Editing a minibinder against DNA polymerase III subunit chi

The target was DNA polymerase III subunit chi from Sphingomonadales.

Target sequence: MRVDFYQLQRDPAPYVLPQLAQKILEAGERLHIKCADAPLCHQISDRLWTQIKSSFLPNCHAQDDDAAKTPIVISPDGQNINGANLIALADGVWDALAMQYARVLFLFLPEQIDNARATWRELDGENIEKHYWKQLDGKWVKGP

Starting binder sequence: EILKLTMVNVDEEAAEIIVRRFKKHFIKRYGEGKEKYKIRVVVRQKGVKEPFVEDGEVSSEELEELILKLFKKGVKKLRKRKKEEEEEEQ

The predicted pose of the binder on its target:
Amino acid sequence: MRVDFYQLQRDPAPYVLPQLAQKILEAGERLHIKCADAPLCHQISDRLWTQIKSSFLPNCHAQDDDAAKTPIVISPDGQNINGANLIALADGVWDALAMQYARVLFLFLPEQIDNARATWRELDGENIEKHYWKQLDGKWVKGP
Amino acid sequence: EILKLTMVNVDEEAAEIIVRRFKKHFIKRYGEGKEKYKIRVVVRQKGVKEPFVEDGEVSSEELEELILKLFKKGVKKLRKRKKEEEEEEQ
Repeated sequence: MRVDFYQLQRDPAPYVLPQLAQKILEAGERLHIKCADAPLCHQISDRLWTQIKSSFLPNCHAQDDDAAKTPIVISPDGQNINGANLIALADGVWDALAMQYARVLFLFLPEQIDNARATWRELDGENIEKHYWKQLDGKWVKGP
Repeated sequence: EILKLTMVNVDEEAAEIIVRRFKKHFIKRYGEGKEKYKIRVVVRQKGVKEPFVEDGEVSSEELEELILKLFKKGVKKLRKRKKEEEEEEQ
């Protein structure tokens, strides 16, 4: 099991998720995105369809009829209704439910760093591979 | 420029819904009309290493029909590839 910590900087979660999701779909994987705030869920969905000019990333919300069969599903609770191996925690709130997935992408804002560091330490002693990424000039750089 | 739509482990019923959503966003961005755009349909299925990839040209009027046609073609070809890959392991 693997957890990737993504420290956001200039770009919020809806802005960075499309490139991550594109790579996930290109690898033949599905993605679940957990986000408790409805306006943020809508921003994420819209960006997945529109932000990468030449790539439309099919997604829906958990309440939609086709959710179980959709490659990318956005939900407030993170329940794995689309059978995804990967979950993105898009609002900086850790949820232990994410441990049911093979990979976790934990996205958090700079003001949430203390919570993310506490989560990092809490995962010590688990059988978990952890990686820390920081955004620098639009790129993901491995952190200390 | 080629507009890409990737469908991973999608059945025919879900593909119809996804294509309808794609059309909604396509029209919002490019408008309705007879102008044609290059579309790349990528289909991936569990248990098959390589995707089906095929390009087409569509207007907003033809979009659903063409993409679903390519999707169905892809599912058929991926099913054949899965059978060939299983035979290779023998």

All structures and binding changes here came from a model's prediction of each variant's interface, not from measurement.

1. The first mutant changed the binder's asparagine 9 to threonine and histidine 25 to tryptophan. Predicted affinity fell sharply. The larger ring at position 25 kept its contact with target Trp49 and also reached Thr50 and Phe56. However, binder positions 8 and 9 both lost their backbone hydrogen bonds to target Arg30, which may have outweighed the added packing. The starting sequence remained the working design.

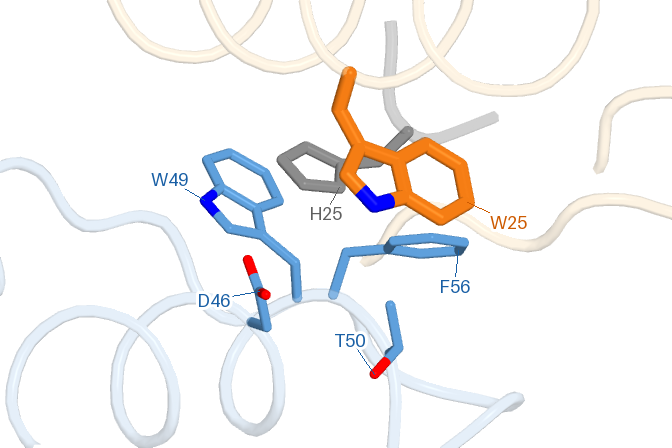
Histidine 25 to tryptophan, with the old side chain in gray, the new one in orange, and target Asp46, Trp49, Thr50 and Phe56 in blue. Only one of the repeated predictions is pictured each time, with dashes for its possible hydrogen bonds; some don't hold up in repeat predictions, and the text doesn't count them.

2. Leucine 5 to arginine, together with valine 8 to phenylalanine, was strongly disfavored by the calculation. In the binder's first strand, Leu5 had rested on target Pro58, and Val8 on target Leu25, Gly28 and Pro71. The mutant could not be placed reliably on the target. Added charge or bulk may have suited this largely nonpolar surface poorly.

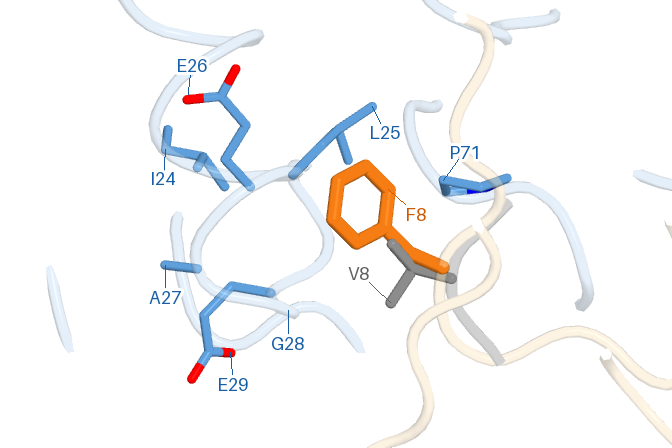
Valine 8 to phenylalanine, overlaid on the earlier design's pose, near target Leu25, Glu26, Gly28 and Pro71.

3. Changing alanine 14 to tryptophan and phenylalanine 26 to isoleucine, both in the binder's first helix, was predicted to be highly deleterious. Ala14 had lain against target Lys69, while Phe26 had only grazed target Phe56. No dependable binding arrangement emerged. Crowding by tryptophan was a plausible cause, although the two edits were not separated.

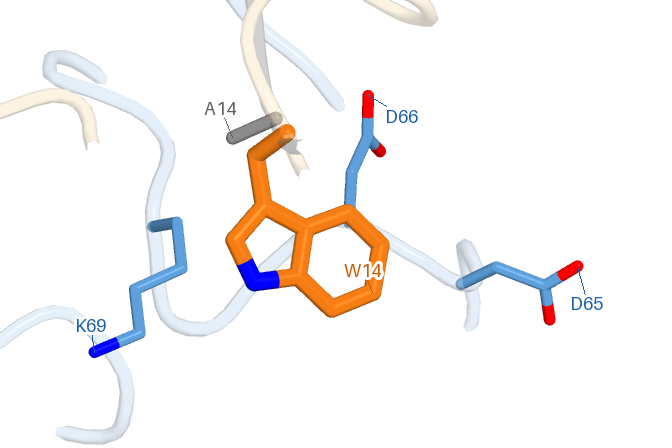
Alanine 14 to tryptophan, beside target Asp65, Asp66 and Lys69.

4. With glutamate 1 to lysine and arginine 44 to lysine, predicted affinity fell. Reversing the charge at the binder's N-terminus removed a salt bridge to target Lys53. In the second strand, Lys44 touched target Gly28 but lacked the arginine's hydrogen bond to the backbone of target Glu26. Either lost polar contact could have mattered.

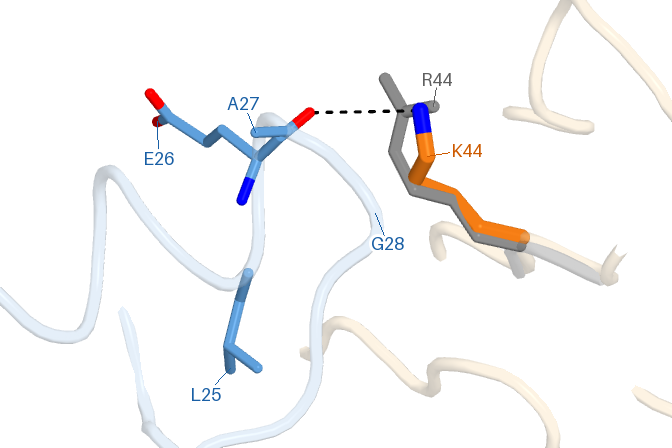
Arginine 44 to lysine, with target Leu25, Glu26, Ala27 and Gly28.

5. The next mutant combined arginine 21 to lysine with histidine 25 to alanine, and the calculation heavily disfavored it. Binder Lys21 retained salt bridges to target Asp64 and Asp66 and contact with Trp49, but no longer packed against Asp64. Binder Ala25 touched target Trp49 and Phe56. So much survived that the contacts did not readily explain the size of the drop.

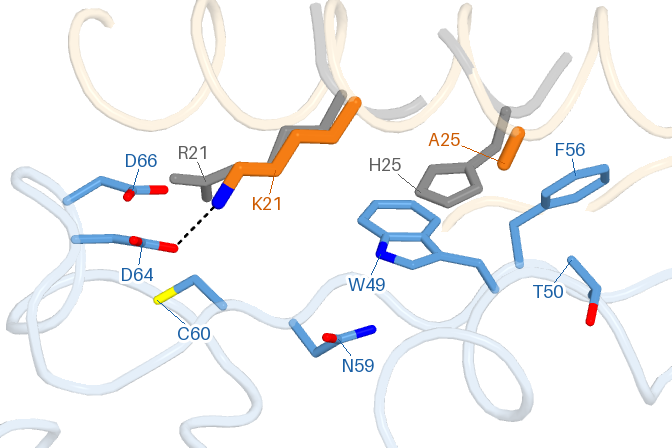
Arginine 21 to lysine and histidine 25 to alanine, with target Trp49, Phe56, Asp64 and Asp66.

6. Threonine 6 to methionine plus arginine 21 to asparagine was predicted to be deleterious. Binder Met6 settled against target Leu25 and Glu26, whereas threonine had only skimmed the surface. The short, neutral Asn21 still met target Trp49 but lost the salt bridges to Asp64 and Asp66. Leaving that acidic loop without its positive partner was a likely cost, though the hydrogen bond from binder Val8 to target Arg30 also disappeared.

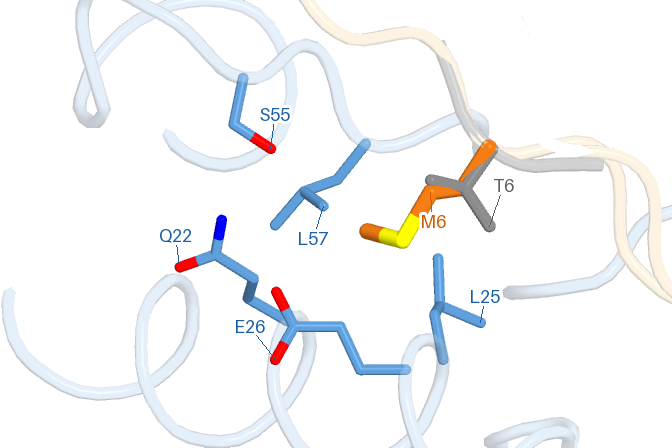
Threonine 6 to methionine, near target Gln22, Leu25 and Glu26.

7. Isoleucine 2 to leucine and arginine 21 to valine brought a steep fall in predicted affinity. Binder position 2 merely brushed target Ser54 with either side chain. Val21 stayed against target Trp49 but could not pair with the charges of Asp64 and Asp66. Since little changed at position 2, the missing arginine was the more likely explanation.

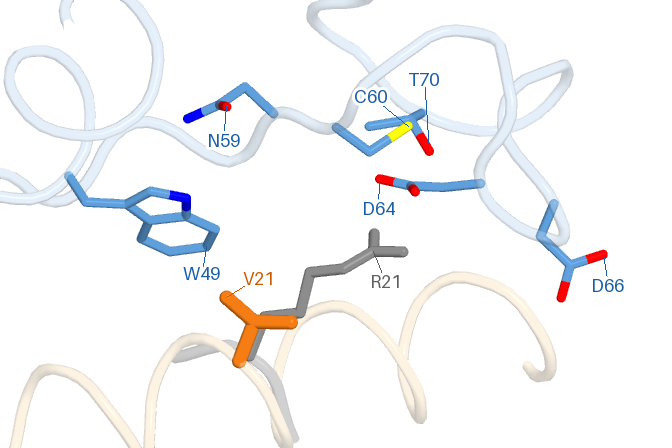
Arginine 21 to valine, with target Trp49, Asp64 and Asp66.

8. Threonine 6 to methionine returned, now with valine 8 to aspartate, and the calculation disfavored the pair. Binder Met6 again reached target Leu25 and Glu26. Asp8 made only glancing contact with target Leu25 and Pro71, and its backbone no longer bonded to target Arg30. A carboxylate is costly to remove from water, so it was probably a poor substitute for valine on this nonpolar patch.

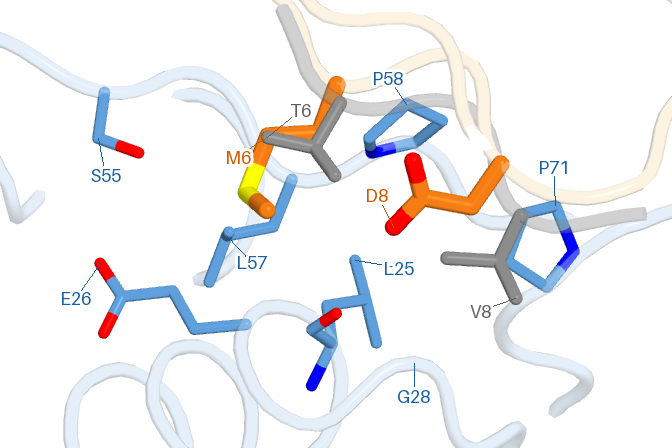
Threonine 6 to methionine and valine 8 to aspartate, near target Leu25, Glu26, Gly28 and Pro71.

9. A mutant carrying lysine 4 to glutamate and isoleucine 18 to methionine had lower predicted affinity. Binder position 4 kept its backbone hydrogen bonds to target Ser54 and Phe56, but its salt bridge to target Glu26 gave way to two neighboring negative charges. Binder Met18 contacted target Thr70 instead of Pro58. Repulsion, altered packing or both may have been responsible.

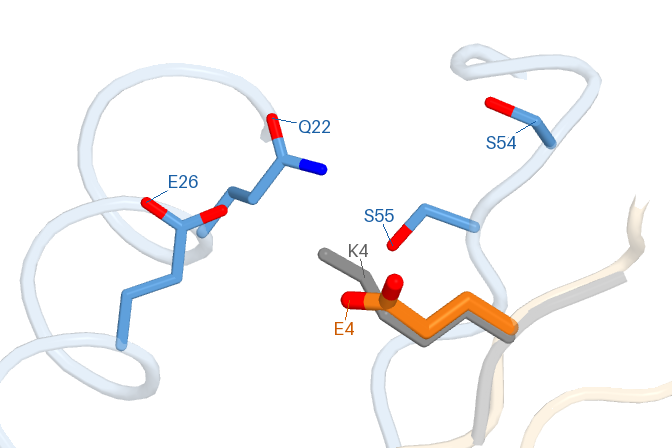
Lysine 4 to glutamate, with target Gln22, Glu26, Ser54 and Ser55.

10. Leucine 5 to methionine with aspartate 11 to glutamate was predicted to be deleterious. Binder Met5 still lay on target Pro58, and binder Glu11 preserved the packing and salt bridge with target Lys69. The binder's Phe26 and Tyr30 even gained contact with target Phe56. The contacts offered no clear reason for the decline.

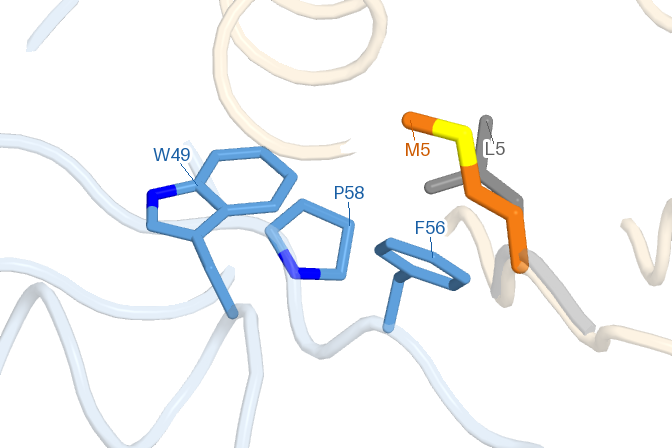
Leucine 5 to methionine, beside target Trp49, Phe56 and Pro58.

11. When valine 8 to tyrosine accompanied arginine 21 to valine, predicted affinity fell greatly. Binder Tyr8 lay against target Leu25 and Glu26, giving up Gly28, Pro71 and the hydrogen bond to Arg30. Val21 again lacked the arginine's salt bridges. The binder shifted, and its first strand lost a backbone bond to target Ser54 and contact with Pro58. A new salt bridge from binder Arg20 to target Asp66 apparently could not compensate.

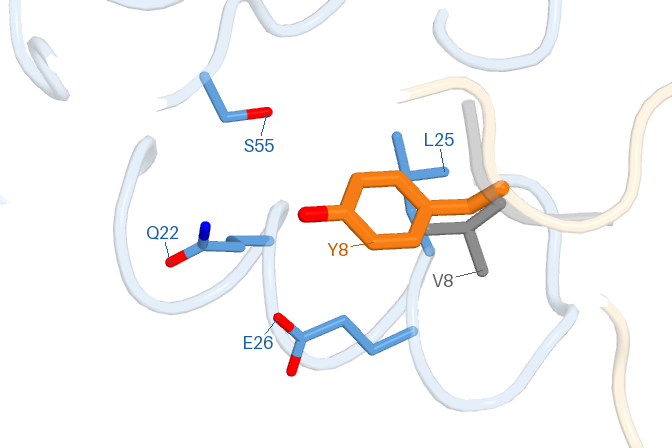
Valine 8 to tyrosine, with the old binder overlaid on the new pose, near target Gln22, Leu25, Glu26 and Ser55.

12. Lysine 4 to arginine was paired with isoleucine 17 to tyrosine, and predicted affinity rose. Binder Arg4 maintained the backbone pairing with target Ser54 and Phe56, though without the lysine's contacts to Glu26 and Ser55. Binder Tyr17 covered target Asp65 as well as Asp66. A broad ring with a polar tip may have suited this acidic loop, but neither edit was tested alone. Both entered the working design.

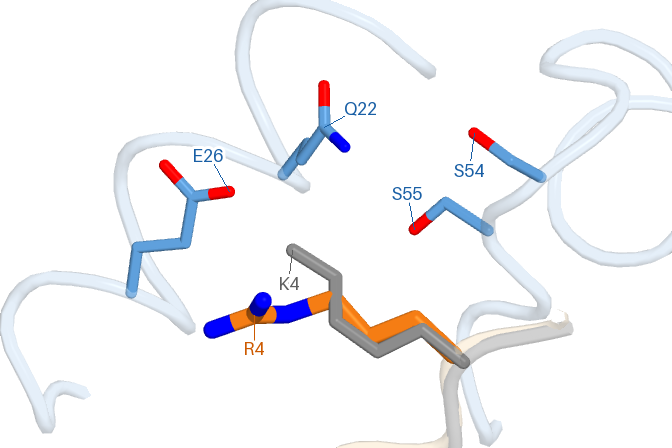
Lysine 4 to arginine, with target Gln22, Glu26, Ser54 and Ser55.

13. On its own, arginine 29 to glutamate was disfavored by the calculation. Binder Arg29 had leaned on target Lys53 and hydrogen bonded to its backbone, whereas Glu29 scarcely reached target Thr50. Glutamate cannot replace arginine as a hydrogen bond donor, which probably contributed. Farther away, binder Thr6 lost contact with target Leu25, and binder Val8 lost its bond to target Arg30.

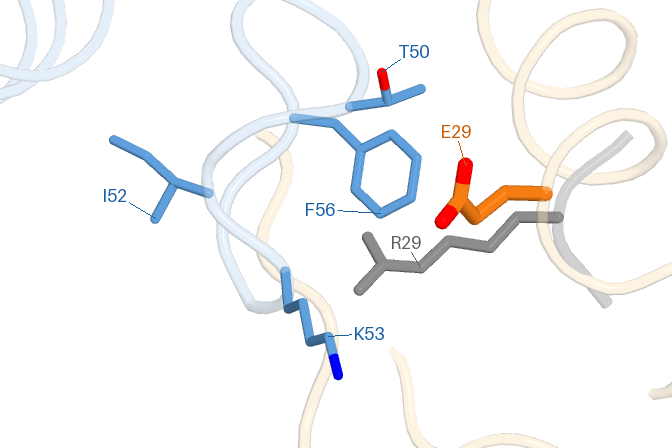
Arginine 29 to glutamate, near target Thr50, Ile52, Lys53 and Phe56.

14. The single edit alanine 14 to leucine made predicted affinity fall sharply. Binder Ala14 had sat against target Lys69, and with leucine the binder's placement became uncertain. This echoed the earlier mutant containing Trp14 and suggested that this face of the helix had room only for a small side chain.

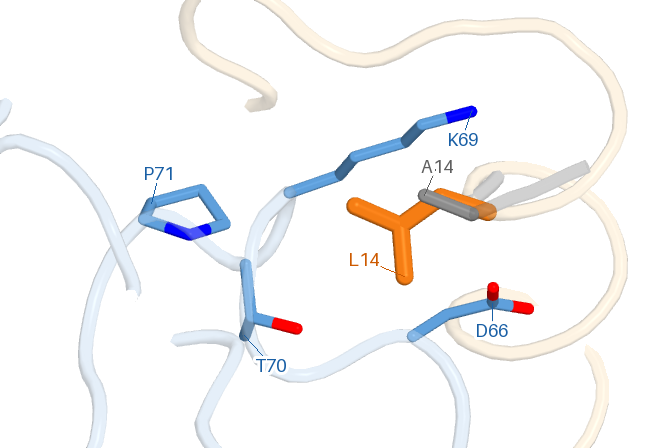
Alanine 14 to leucine, with target Asp66, Lys69, Thr70 and Pro71.

15. Asparagine 9 to aspartate was predicted to be beneficial. This binder loop residue kept its backbone hydrogen bond to target Arg30, and elsewhere binder Arg4 gained a salt bridge to target Glu26. Aspartate resembles asparagine in shape, and its negative charge may have complemented Arg30, although no salt bridge appeared between them. Asp9 was carried into the working design.

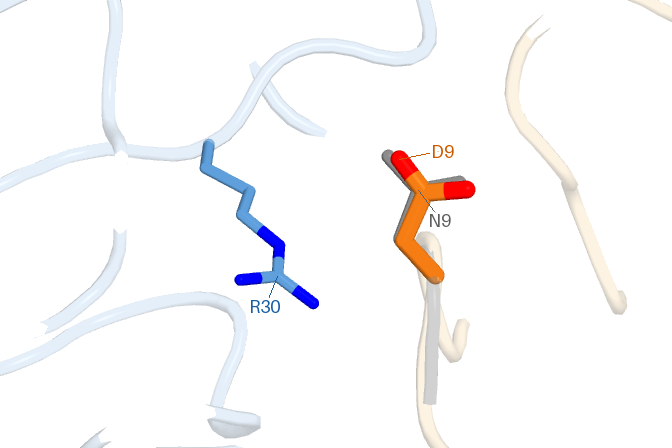
Asparagine 9 to aspartate, beside target Arg30.

16. Phenylalanine 22 to glutamate, made alongside arginine 44 to leucine, was strongly disfavored by the calculation. Binder Phe22 had nestled against target Trp49 and Phe56, and binder Arg44 had bonded to the backbone of target Glu26. The mutant yielded no trustworthy complex. Putting a charge against the aromatic patch could have been costly, as could removing the hydrogen bond donor.

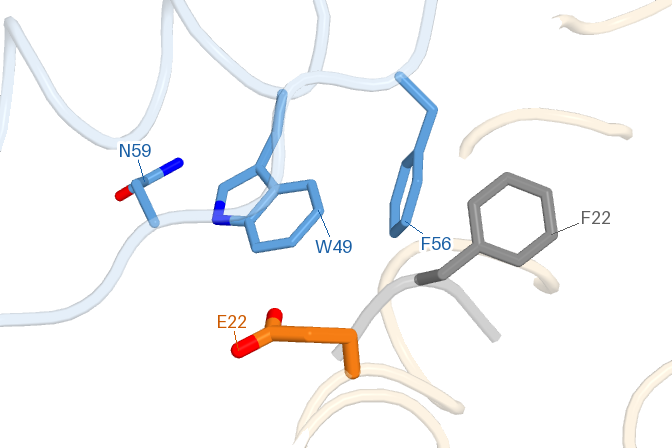
Phenylalanine 22 to glutamate, with target Trp49, Phe56 and Asn59.

17. Leucine 3 to proline and phenylalanine 22 to leucine together raised predicted affinity. Binder Pro3 touched target Ser54 in addition to Phe56, while Leu22 preserved the packing on target Trp49 and Phe56. Binder Glu1 and Val8 gained packing on target Ser54 and Arg30, respectively, although Arg4 lost its salt bridge and Leu5 its contact with target Phe56. Proline may have steadied the loop leading into the first strand, but its share of the gain was unknown. The working design took both edits.

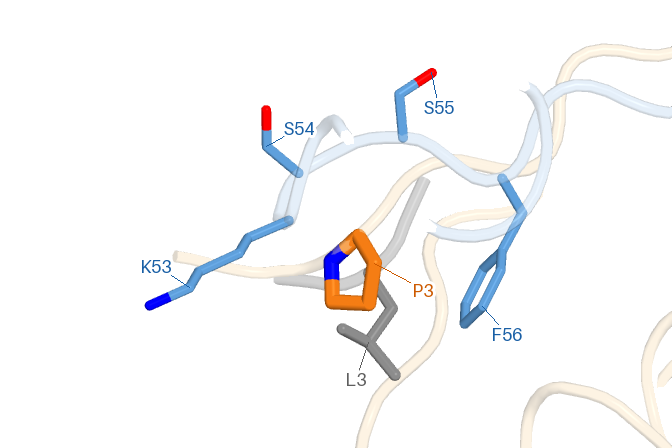
Leucine 3 to proline, near target Lys53, Ser54, Ser55 and Phe56.

18. Aspartate 11 to alanine with leucine 22 to tyrosine was predicted to be severely deleterious. Binder Ala11 still touched target Lys69, and Tyr22 still met target Trp49 and Phe56. Despite some gains elsewhere, binder Tyr17 lost its hydrogen bond and packing with target Asp65, and Pro3 left target Ser54. Removing a negative charge beside Lys69, or adding a bulkier, hydroxyl-bearing ring to the aromatic patch, may have unsettled the fit.

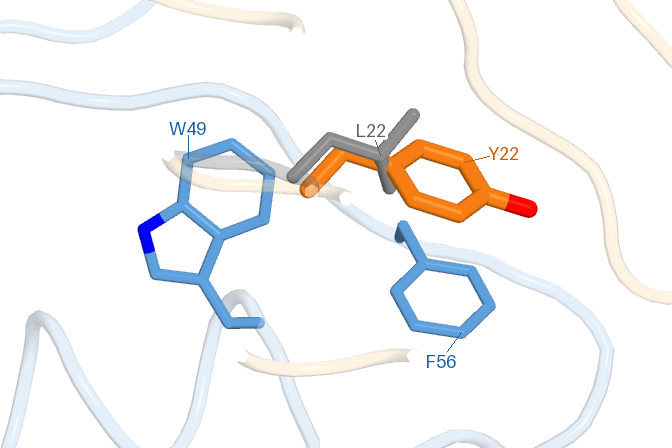
Leucine 22 to tyrosine, beside target Trp49 and Phe56.

19. Isoleucine 39 to valine was predicted to be roughly neutral. Shortening this side chain in the binder's second strand removed its steady contact with target Phe56, while binder Arg29 gained packing on target Lys53. The lost contact seemed either minor or offset, and the working design kept Ile39.

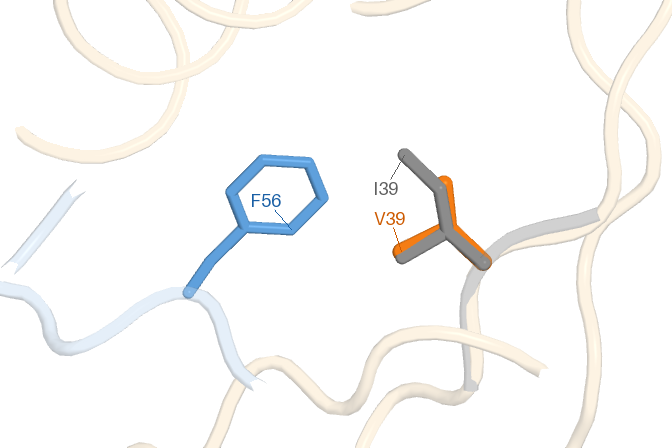
Isoleucine 39 to valine, with target Phe56.

The best design overall was mutant 17, with a confidently modelled interface and predicted affinity far above that of the start. It carried leucine 3 to proline, lysine 4 to arginine, asparagine 9 to aspartate, isoleucine 17 to tyrosine and phenylalanine 22 to leucine.

Final binder sequence: EIPRLTMVDVDEEAAEYIVRRLKKHFIKRYGEGKEKYKIRVVVRQKGVKEPFVEDGEVSSEELEELILKLFKKGVKKLRKRKKEEEEEEQ

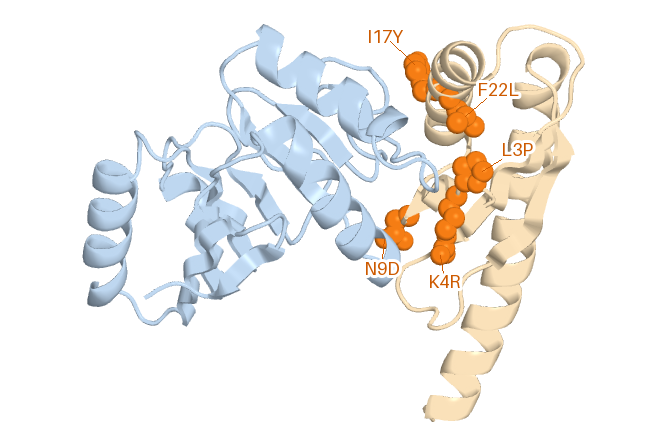
The final complex, with the target in pale blue, the binder in pale orange and the side chains that differ from the start as orange spheres.

The predictions favored a binder whose first strand paired, through the backbone of position 4, with target Ser54 and Phe56. Compact nonpolar side chains flanked that pairing: Pro3 on target Ser54 and Phe56, Leu5 on target Pro58, and Val8 on target Leu25 and Pro71. In the following loop, aspartate was preferred at position 9 near target Arg30 and retained at position 11 beside target Lys69.

Along the binder's helix, the predictions favored a small alanine at 14, with Tyr17 and Arg21 facing the target's acidic stretch from Asp64 to Asp66. The target's aromatic Trp49 and Phe56 were best served by a nonpolar leucine or phenylalanine at 22, with His25 alongside. Binder Arg29 and Arg44 supplied hydrogen bonds to the target's backbone.

Single edits gave the clearest evidence on what to avoid, namely bulk at binder position 14 and glutamate at 29. Paired edits argued more tentatively against replacing Arg21 or His25, against aromatic or acidic residues at 8, against glutamate at 4, and against glutamate or tyrosine at 22.